The starting design was a nanobody directed at the cell division protein ZapA from Bacteroidota.

Target sequence: MPEVSLKITIAGRTYPITVQTNERETVLQAASVLSEEIIRFEKEYDVRDKQDLLAMAALKIATLLVELKDKHNNTEPTLFNQLEDLHHLINRELPI

Starting nanobody: QVQLVESGGGLVQAGGSLRLSCAASGSLSRMGSVGWYRQAPGKQREVVATSFLSRSTNYADSVKGRFTISRDNDKNTVDLQMNNLKPEDTADYYCRAVTLNLFRSPDEYWGQGTQVTVSS

Here is the predicted structure of the unmutated complex.
Amino acid sequence: MPEVSLKITIAGRTYPITVQTNERETVLQAASVLSEEIIRFEKEYDVRDKQDLLAMAALKIATLLVELKDKHNNTEPTLFNQLEDLHHLINRELPI
Amino acid sequence: QVQLVESGGGLVQAGGSLRLSCAASGSLSRMGSVGWYRQAPGKQREVVATSFLSRSTNYADSVKGRFTISRDNDKNTVDLQMNNLKPEDTADYYCRAVTLNLFRSPDEYWGQGTQVTVSS
């Protein structure tokens, strides 16, 4: 997969980041989401320290990620368990 | 609910010092940001100093090196030590406290203000 170099600005710093071409739009959207959270936090709390701004934005995003992973894991194990229960029931109800 | 009451304002000569104190009726330990703001006659309210989580401080450029904010979560107070005061520091000073809410708009609390007048 071809690669491209992006210049991404977060909390006032610009980073050259190399990504695969098919990752470009996703990384740009992620940078925009992060920057919006940093700006929102800065305005709501009148905080100027870039480390604090980044820490709070990252904590919010990481919390959402953990919640999303918990929902995914709970749904998939439950569905898998239900399919295993059905499989076991079918074998029990159809004796040879 | 939190109520904030400022004190320590008054008249002082240029070059003098004042210490403002903000007493909270509720716990400040749950506030993410606490700070001091000021409004001079005919101007918009502006940030003077904030303390975030008792870890970092932010000062307006016009007060850096002269003002010091301190936050005491045990006493539920936020103080502003103002040194080398100038006539342009004349304003109503307000205490503000803001809850740290990651997913919704923060709850915001303001005091009634205390007047500081710096004479030349």

Structures and outcomes alike were computed: each verdict came from a model's assessment of the predicted interface, with no assay behind it. Residues are numbered sequentially along each chain, not by an antibody scheme.

The nanobody sat across a target loop, Asp46 to Asp49, and the helices on either side. Its Ser33, Val98, Leu100 and Pro106 gathered around the target's Tyr45, while its Tyr37, Thr50, Asn58 and Arg96 made polar contacts with the target's Asp46. Phe52 in CDR2, along with Leu102 and Phe103 in CDR3, rested against the helix following the loop. This design was the first baseline.

## Round 1: Leu102Ser

Leu102Ser in CDR3 was predicted to impair binding, and the baseline stayed. The leucine had lain against the target's Leu59 and Lys60, with its backbone hydrogen-bonded to Lys60. The serine variant could not be placed reliably. Since serine keeps the same backbone groups, the loss of nonpolar bulk was the likelier cause.

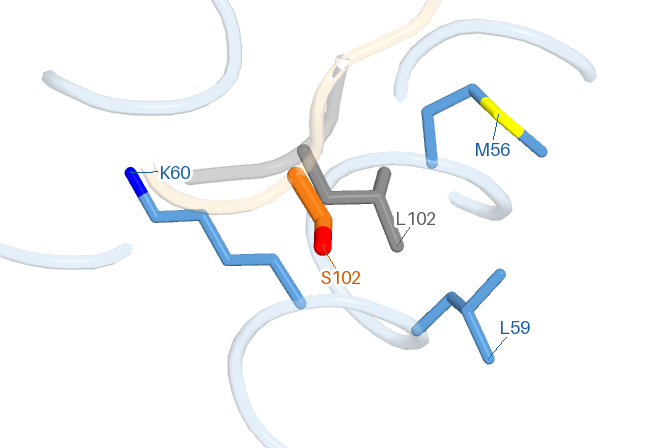
Leu102Ser, with the old side chain in gray, the new one in orange, and the target's Met56, Leu59 and Lys60 in blue. Each close-up shows one of several predicted models, with close polar atoms joined by dashes; the text follows the consensus of the predictions, so the two can differ.

## Round 2: Phe52Tyr

With Phe52Tyr in CDR2, predicted binding was far weaker, and the edit was dropped. Phenylalanine had nestled against the target's Val47, Asp52 and Met56, whereas the variant had no dependable binding arrangement. Tyrosine adds only a hydroxyl, which suggested that this site lacked either the room or a suitable partner for it.

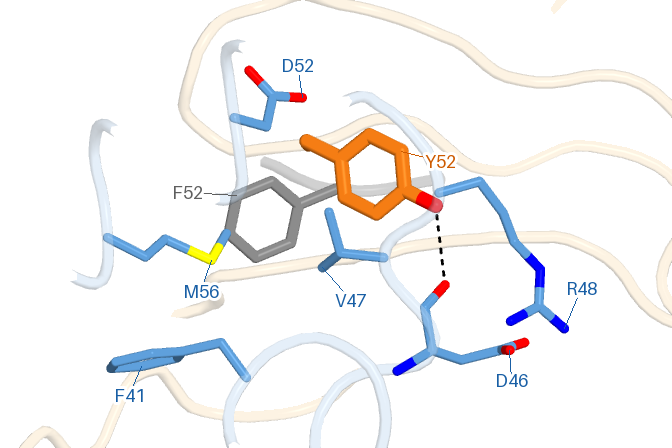
Phe52Tyr among target residues including Val47, Asp52 and Met56.

## Round 3: Asn101Gln

Asn101Gln in CDR3 left predicted binding about the same and was not kept. Both residues hydrogen-bonded to the target's Tyr45 through their backbone, which probably explained why a longer side chain mattered little.

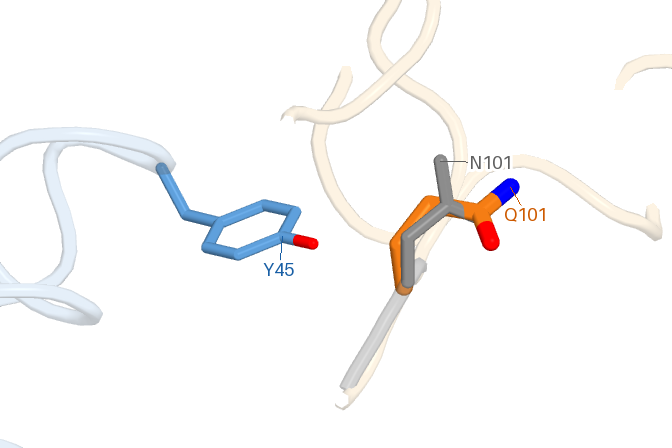
Asn101Gln beside the target's Tyr45.

## Round 4: Asn58Trp

The calculation was indifferent to Asn58Trp in CDR2, so the baseline held. Tryptophan still leaned on the target's Arg48 but gave up asparagine's hydrogen bonds to that residue and to the Asp46 backbone. Elsewhere, the binder's Leu53 came to touch the target's Met56. Packing may have made up for the lost polar contacts.

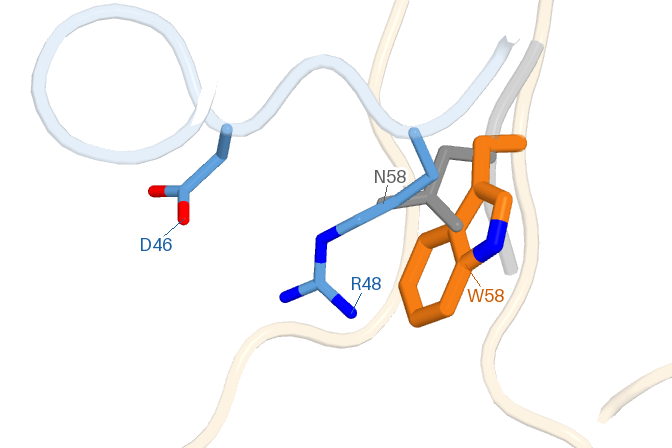
Asn58Trp with the target's Asp46 and Arg48.

## Round 5: Phe103Leu

Phe103Leu in CDR3 was predicted to improve binding and entered the baseline. Phenylalanine had covered Lys60, Thr63 and Leu64 on the target helix, and leucine kept Thr63 and Leu64. The binder's Leu53 gained contact with the target's Met56, while hydrogen bonds were lost from binder Asn58 to target Arg48 and from the binder's Leu102 backbone to target Lys60. A smaller hydrophobic side chain may have seated more comfortably, but the contacts did not clearly explain the gain.

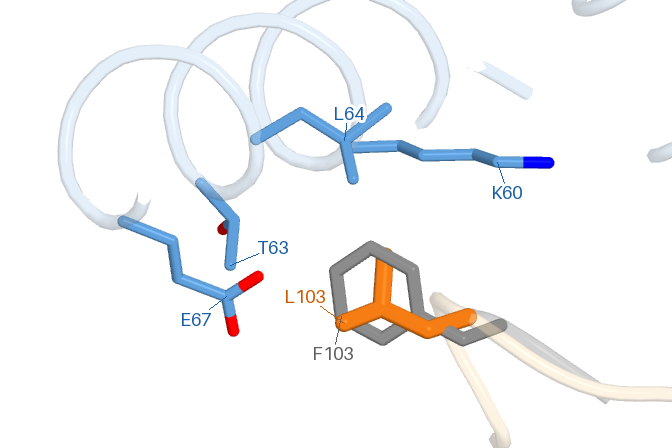
Phe103Leu alongside the target's Lys60, Thr63, Leu64 and Glu67.

## Round 6: Phe52Tyr, Val98Glu and Pro106Gly

Combining Phe52Tyr in CDR2 with Val98Glu and Pro106Gly in CDR3 was strongly disfavored by the calculation, and none was kept. Each original residue had touched the target's Tyr45, and the variant found no convincing placement. The added hydroxyl, a negative charge near the target's acidic Glu44 and Asp46, or a looser CDR3 could each have contributed. This round could not separate them.

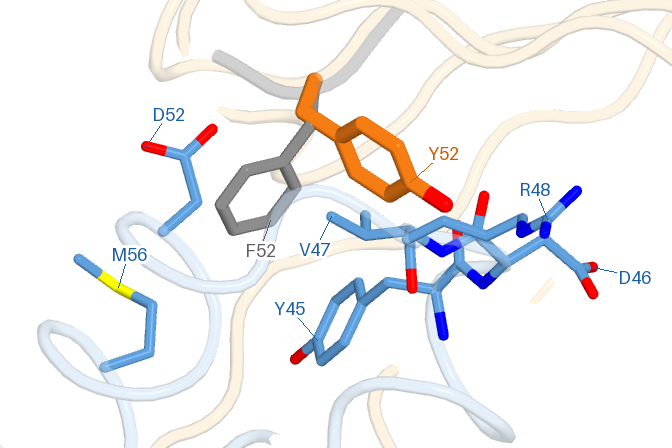
Phe52Tyr, with the variant laid onto the earlier design's pose, near target residues including Tyr45, Val47, Asp52 and Met56.

## Round 7: Leu53Tyr, Asn58Asp and Leu103Ser

Leu53Tyr and Asn58Asp in CDR2, together with Leu103Ser in CDR3, were expected to hurt, and the baseline stood. Tyr53 lost leucine's contact with the target's Met56, and Ser103 let go of the target's Thr63 and Leu64. Asp58 stayed against the target's Arg48 and hydrogen-bonded to its backbone instead of that of Asp46.

Elsewhere, the binder's Tyr59 backbone bonded to target Arg48 and its Leu100 reached target Phe41, while its Phe52 parted from target Tyr45. Lost hydrophobic contact along the helix plausibly outweighed the gains, though no single edit could be blamed.

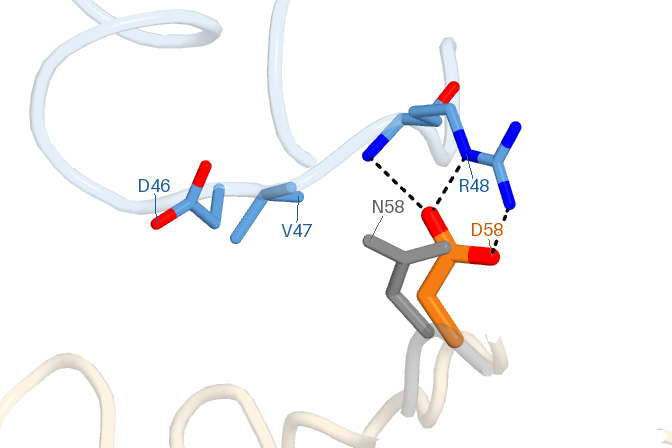
Asn58Asp next to the target's Asp46, Val47 and Arg48.

## Round 8: Phe52Tyr

Phe52Tyr, made alone on the baseline carrying Leu103, gave weaker predicted binding and was discarded. This time the complex could be modelled. Tyrosine kept the ring's contacts with the target's Tyr45, Val47 and Asp52 but lost Met56. The binder's Asn58 also lost its hydrogen bond to the target's Asp46 backbone, and its Leu102 lost a contact with target Phe41. The hydroxyl seemed to shift the ring and disturb the surrounding fit, consistent with round 2.

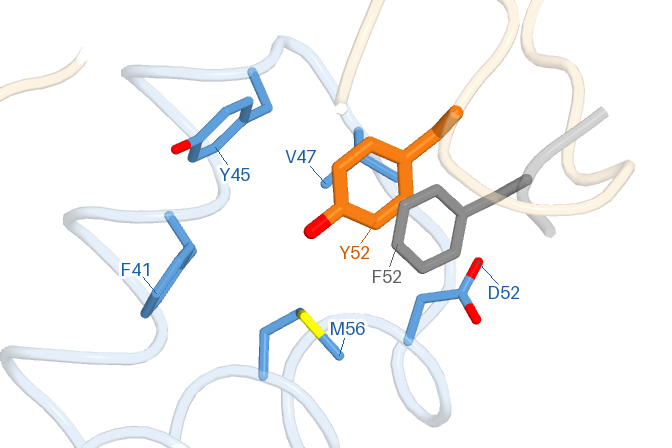
Phe52Tyr with the target's Phe41, Tyr45, Val47, Asp52 and Met56.

## Round 9: Pro106Ile

Pro106Ile in CDR3 was expected neither to help nor to hurt, so proline remained. Isoleucine lay against the target's Glu44 and Tyr45 just as proline had, suggesting that the rigid ring was not essential there.

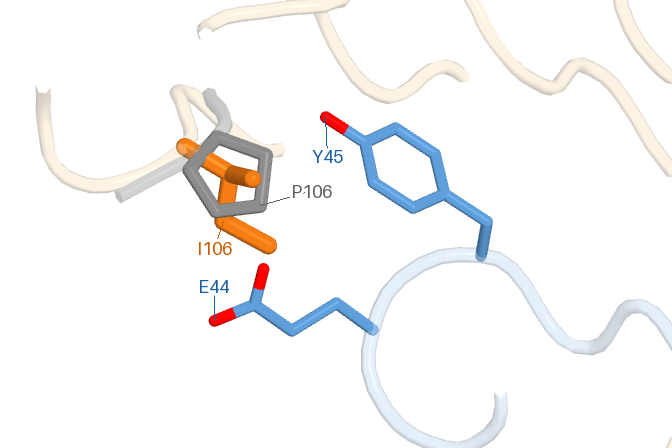
Pro106Ile beside the target's Glu44 and Tyr45.

## Round 10: Thr50Val

With Thr50Val in CDR2, predicted binding was stronger, and the edit joined Phe103Leu in the baseline. Threonine had hydrogen-bonded to the backbone of the target's Asp46. Valine, similar in shape but with a methyl in place of the hydroxyl, packed against that residue instead.

New contacts appeared nearby. The binder's own Val47 met target Asp46, and the target's Arg48 gained a hydrogen bond with the binder's Tyr59 backbone and a salt bridge with its Asp61. A buried hydroxyl must repay the cost of leaving water, and this one may not have done so. Valine may also have let the target loop settle closer to the framework.

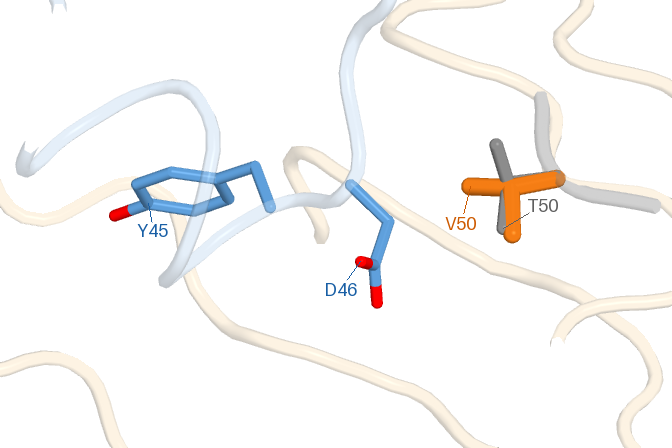
Thr50Val with the target's Tyr45 and Asp46.

## Round 11: Ser56Gly

The calculation disfavored Ser56Gly in CDR2, and serine was retained. It had rested on the target's Asp49 and hydrogen-bonded to Asp52, whereas glycine only grazed Asp52. A small hydroxyl suits a carboxylate partner, and removing it was the probable cost.

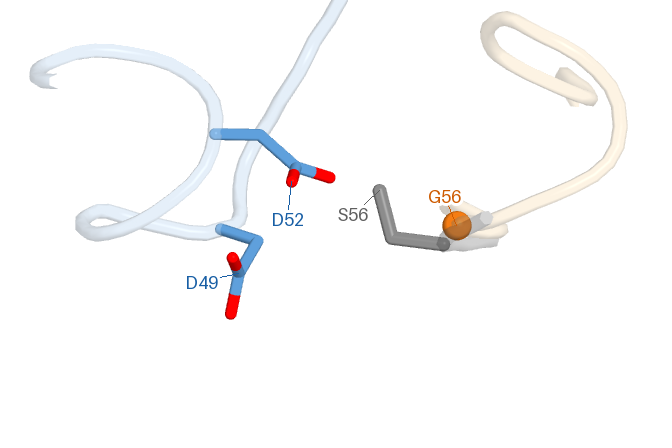
Ser56Gly near the target's Asp49 and Asp52.

## Round 12: Ser54Gly

Ser54Gly in CDR2 made no real difference to predicted binding and was not adopted. Neither residue was in lasting contact with the target, which likely explained the contrast with position 56. The backbone hydrogen bond from the binder's Tyr59 to the target's Arg48 disappeared without evident penalty.

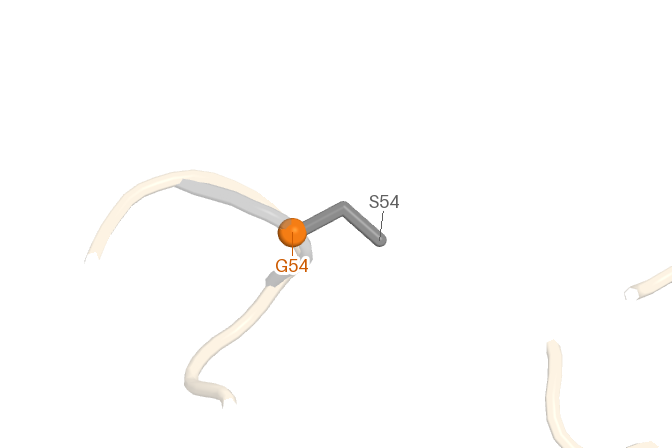
Ser54Gly, with no target residue close enough to be drawn.

## Round 13: Ser33Trp

Ser33Trp in CDR1 was predicted to impair binding severely, leaving the baseline as it was. Serine had tucked against the target's Tyr45 and hydrogen-bonded to its backbone. With tryptophan, no trustworthy complex emerged. A position so near the target's main chain probably had no space for a large ring.

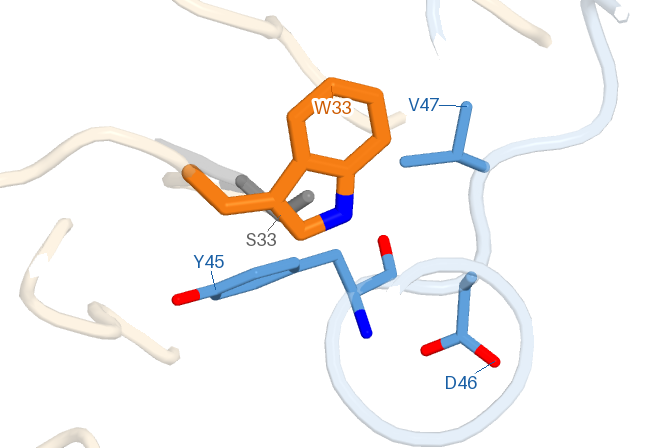
Ser33Trp by the target's Tyr45, Asp46 and Val47.

## Round 14: Pro106Gly

Predicted binding held about level with Pro106Gly in CDR3, and proline again stayed. Glycine replaced the packing on the target's Glu44 and Tyr45 with a backbone hydrogen bond to Glu44, while the binder's Leu103 slipped off the target's Thr63. This tolerance suggested that Pro106Gly had not been the main problem in round 6, although the baseline had since changed.

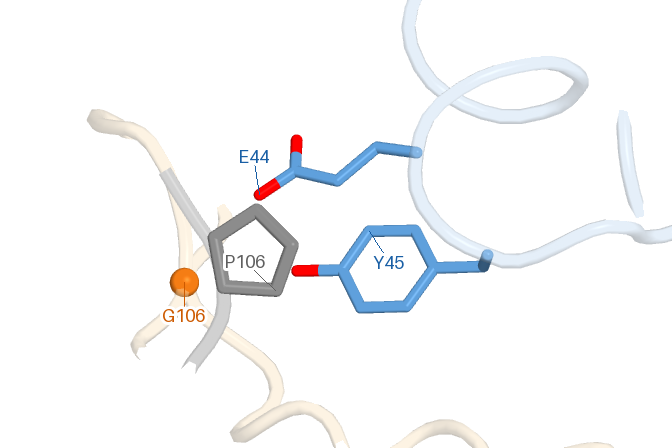
Pro106Gly alongside the target's Glu44 and Tyr45.

## Round 15: Leu102Gly

Leu102Gly in CDR3 was expected to hurt badly and was set aside. Leucine had been resting on the target's Leu59, and without that side chain the nanobody could not be positioned with confidence. Together with the serine result in round 1, this pointed to a hydrophobic anchor on the target helix.

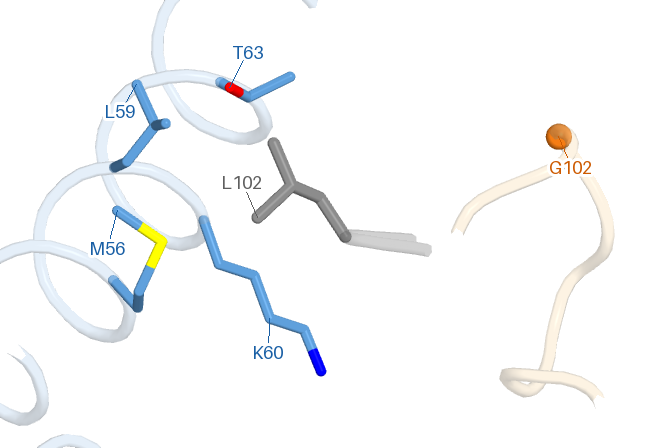
Leu102Gly, with the variant laid onto the earlier design's pose, near the target's Met56, Leu59, Lys60 and Thr63.

## Round 16: Arg30Asn, Leu100Phe and Asn101Arg

Arg30Asn in CDR1, with Leu100Phe and Asn101Arg in CDR3, was favored by the calculation, and all three were carried forward. Position 30 had no persistent target contact before or after, and Arg101 kept the backbone hydrogen bond to the target's Tyr45. Where Leu100 had touched only Tyr45 in the baseline, Phe100 also reached the target's Met56. An aromatic ring suits both tyrosine and methionine neighbours, making this a plausible source of the gain, but none of these edits was tested alone.

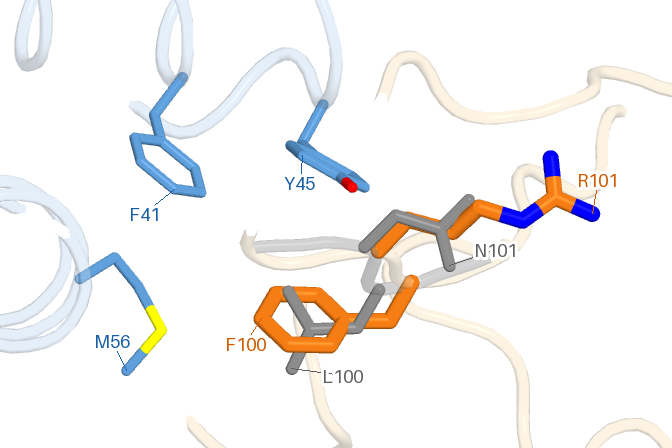
Leu100Phe and Asn101Arg beside the target's Phe41, Tyr45 and Met56.

## The resulting design

The best design overall carried Arg30Asn, Thr50Val, Leu100Phe, Asn101Arg and Phe103Leu. Its predicted binding was far stronger than that of the starting design, and its interface was modelled with moderate confidence.

Final nanobody: QVQLVESGGGLVQAGGSLRLSCAASGSLSNMGSVGWYRQAPGKQREVVAVSFLSRSTNYADSVKGRFTISRDNDKNTVDLQMNNLKPEDTADYYCRAVTFRLLRSPDEYWGQGTQVTVSS

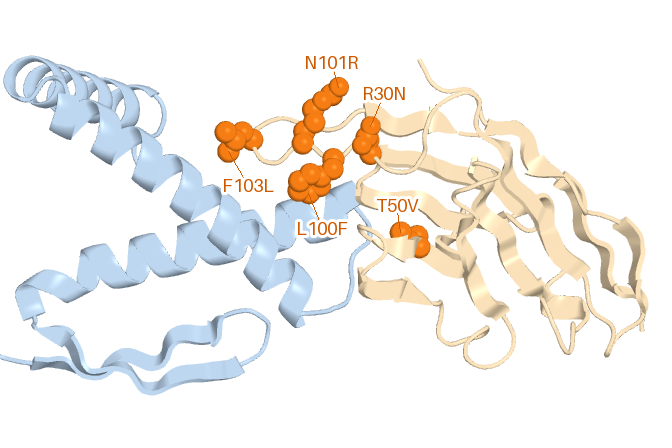
The whole final complex, with the target in pale blue, the binder in pale orange, and side chains that differ from the start as orange spheres.

## What the predictions favored

Around the target's Tyr45 and along its helix from Met56 to Leu64, the predictions favored well-fitted hydrophobic side chains on the binder. Position 52 did better with phenylalanine than tyrosine, 102 with leucine than serine or glycine, and 103 with leucine than phenylalanine. Phenylalanine at 100 was supported only as part of a combined change.

Near the target's charged loop, the preference depended on the position. Binder position 50 favored nonpolar valine, while 33 and 56 favored small, hydrogen-bonding serines over the replacements tried. The best design also paired the binder's Tyr37 and Arg96 with target Asp46, and its Asp61 with target Arg48, though these positions were never edited. Binder positions 54, 58, 101 and 106 tolerated the single edits made there without gaining from them.

The changes to avoid, according to the calculation, were adding a hydroxyl to the binder's Phe52, putting a bulky ring at 33, and stripping the side chain from Leu102 or Ser56.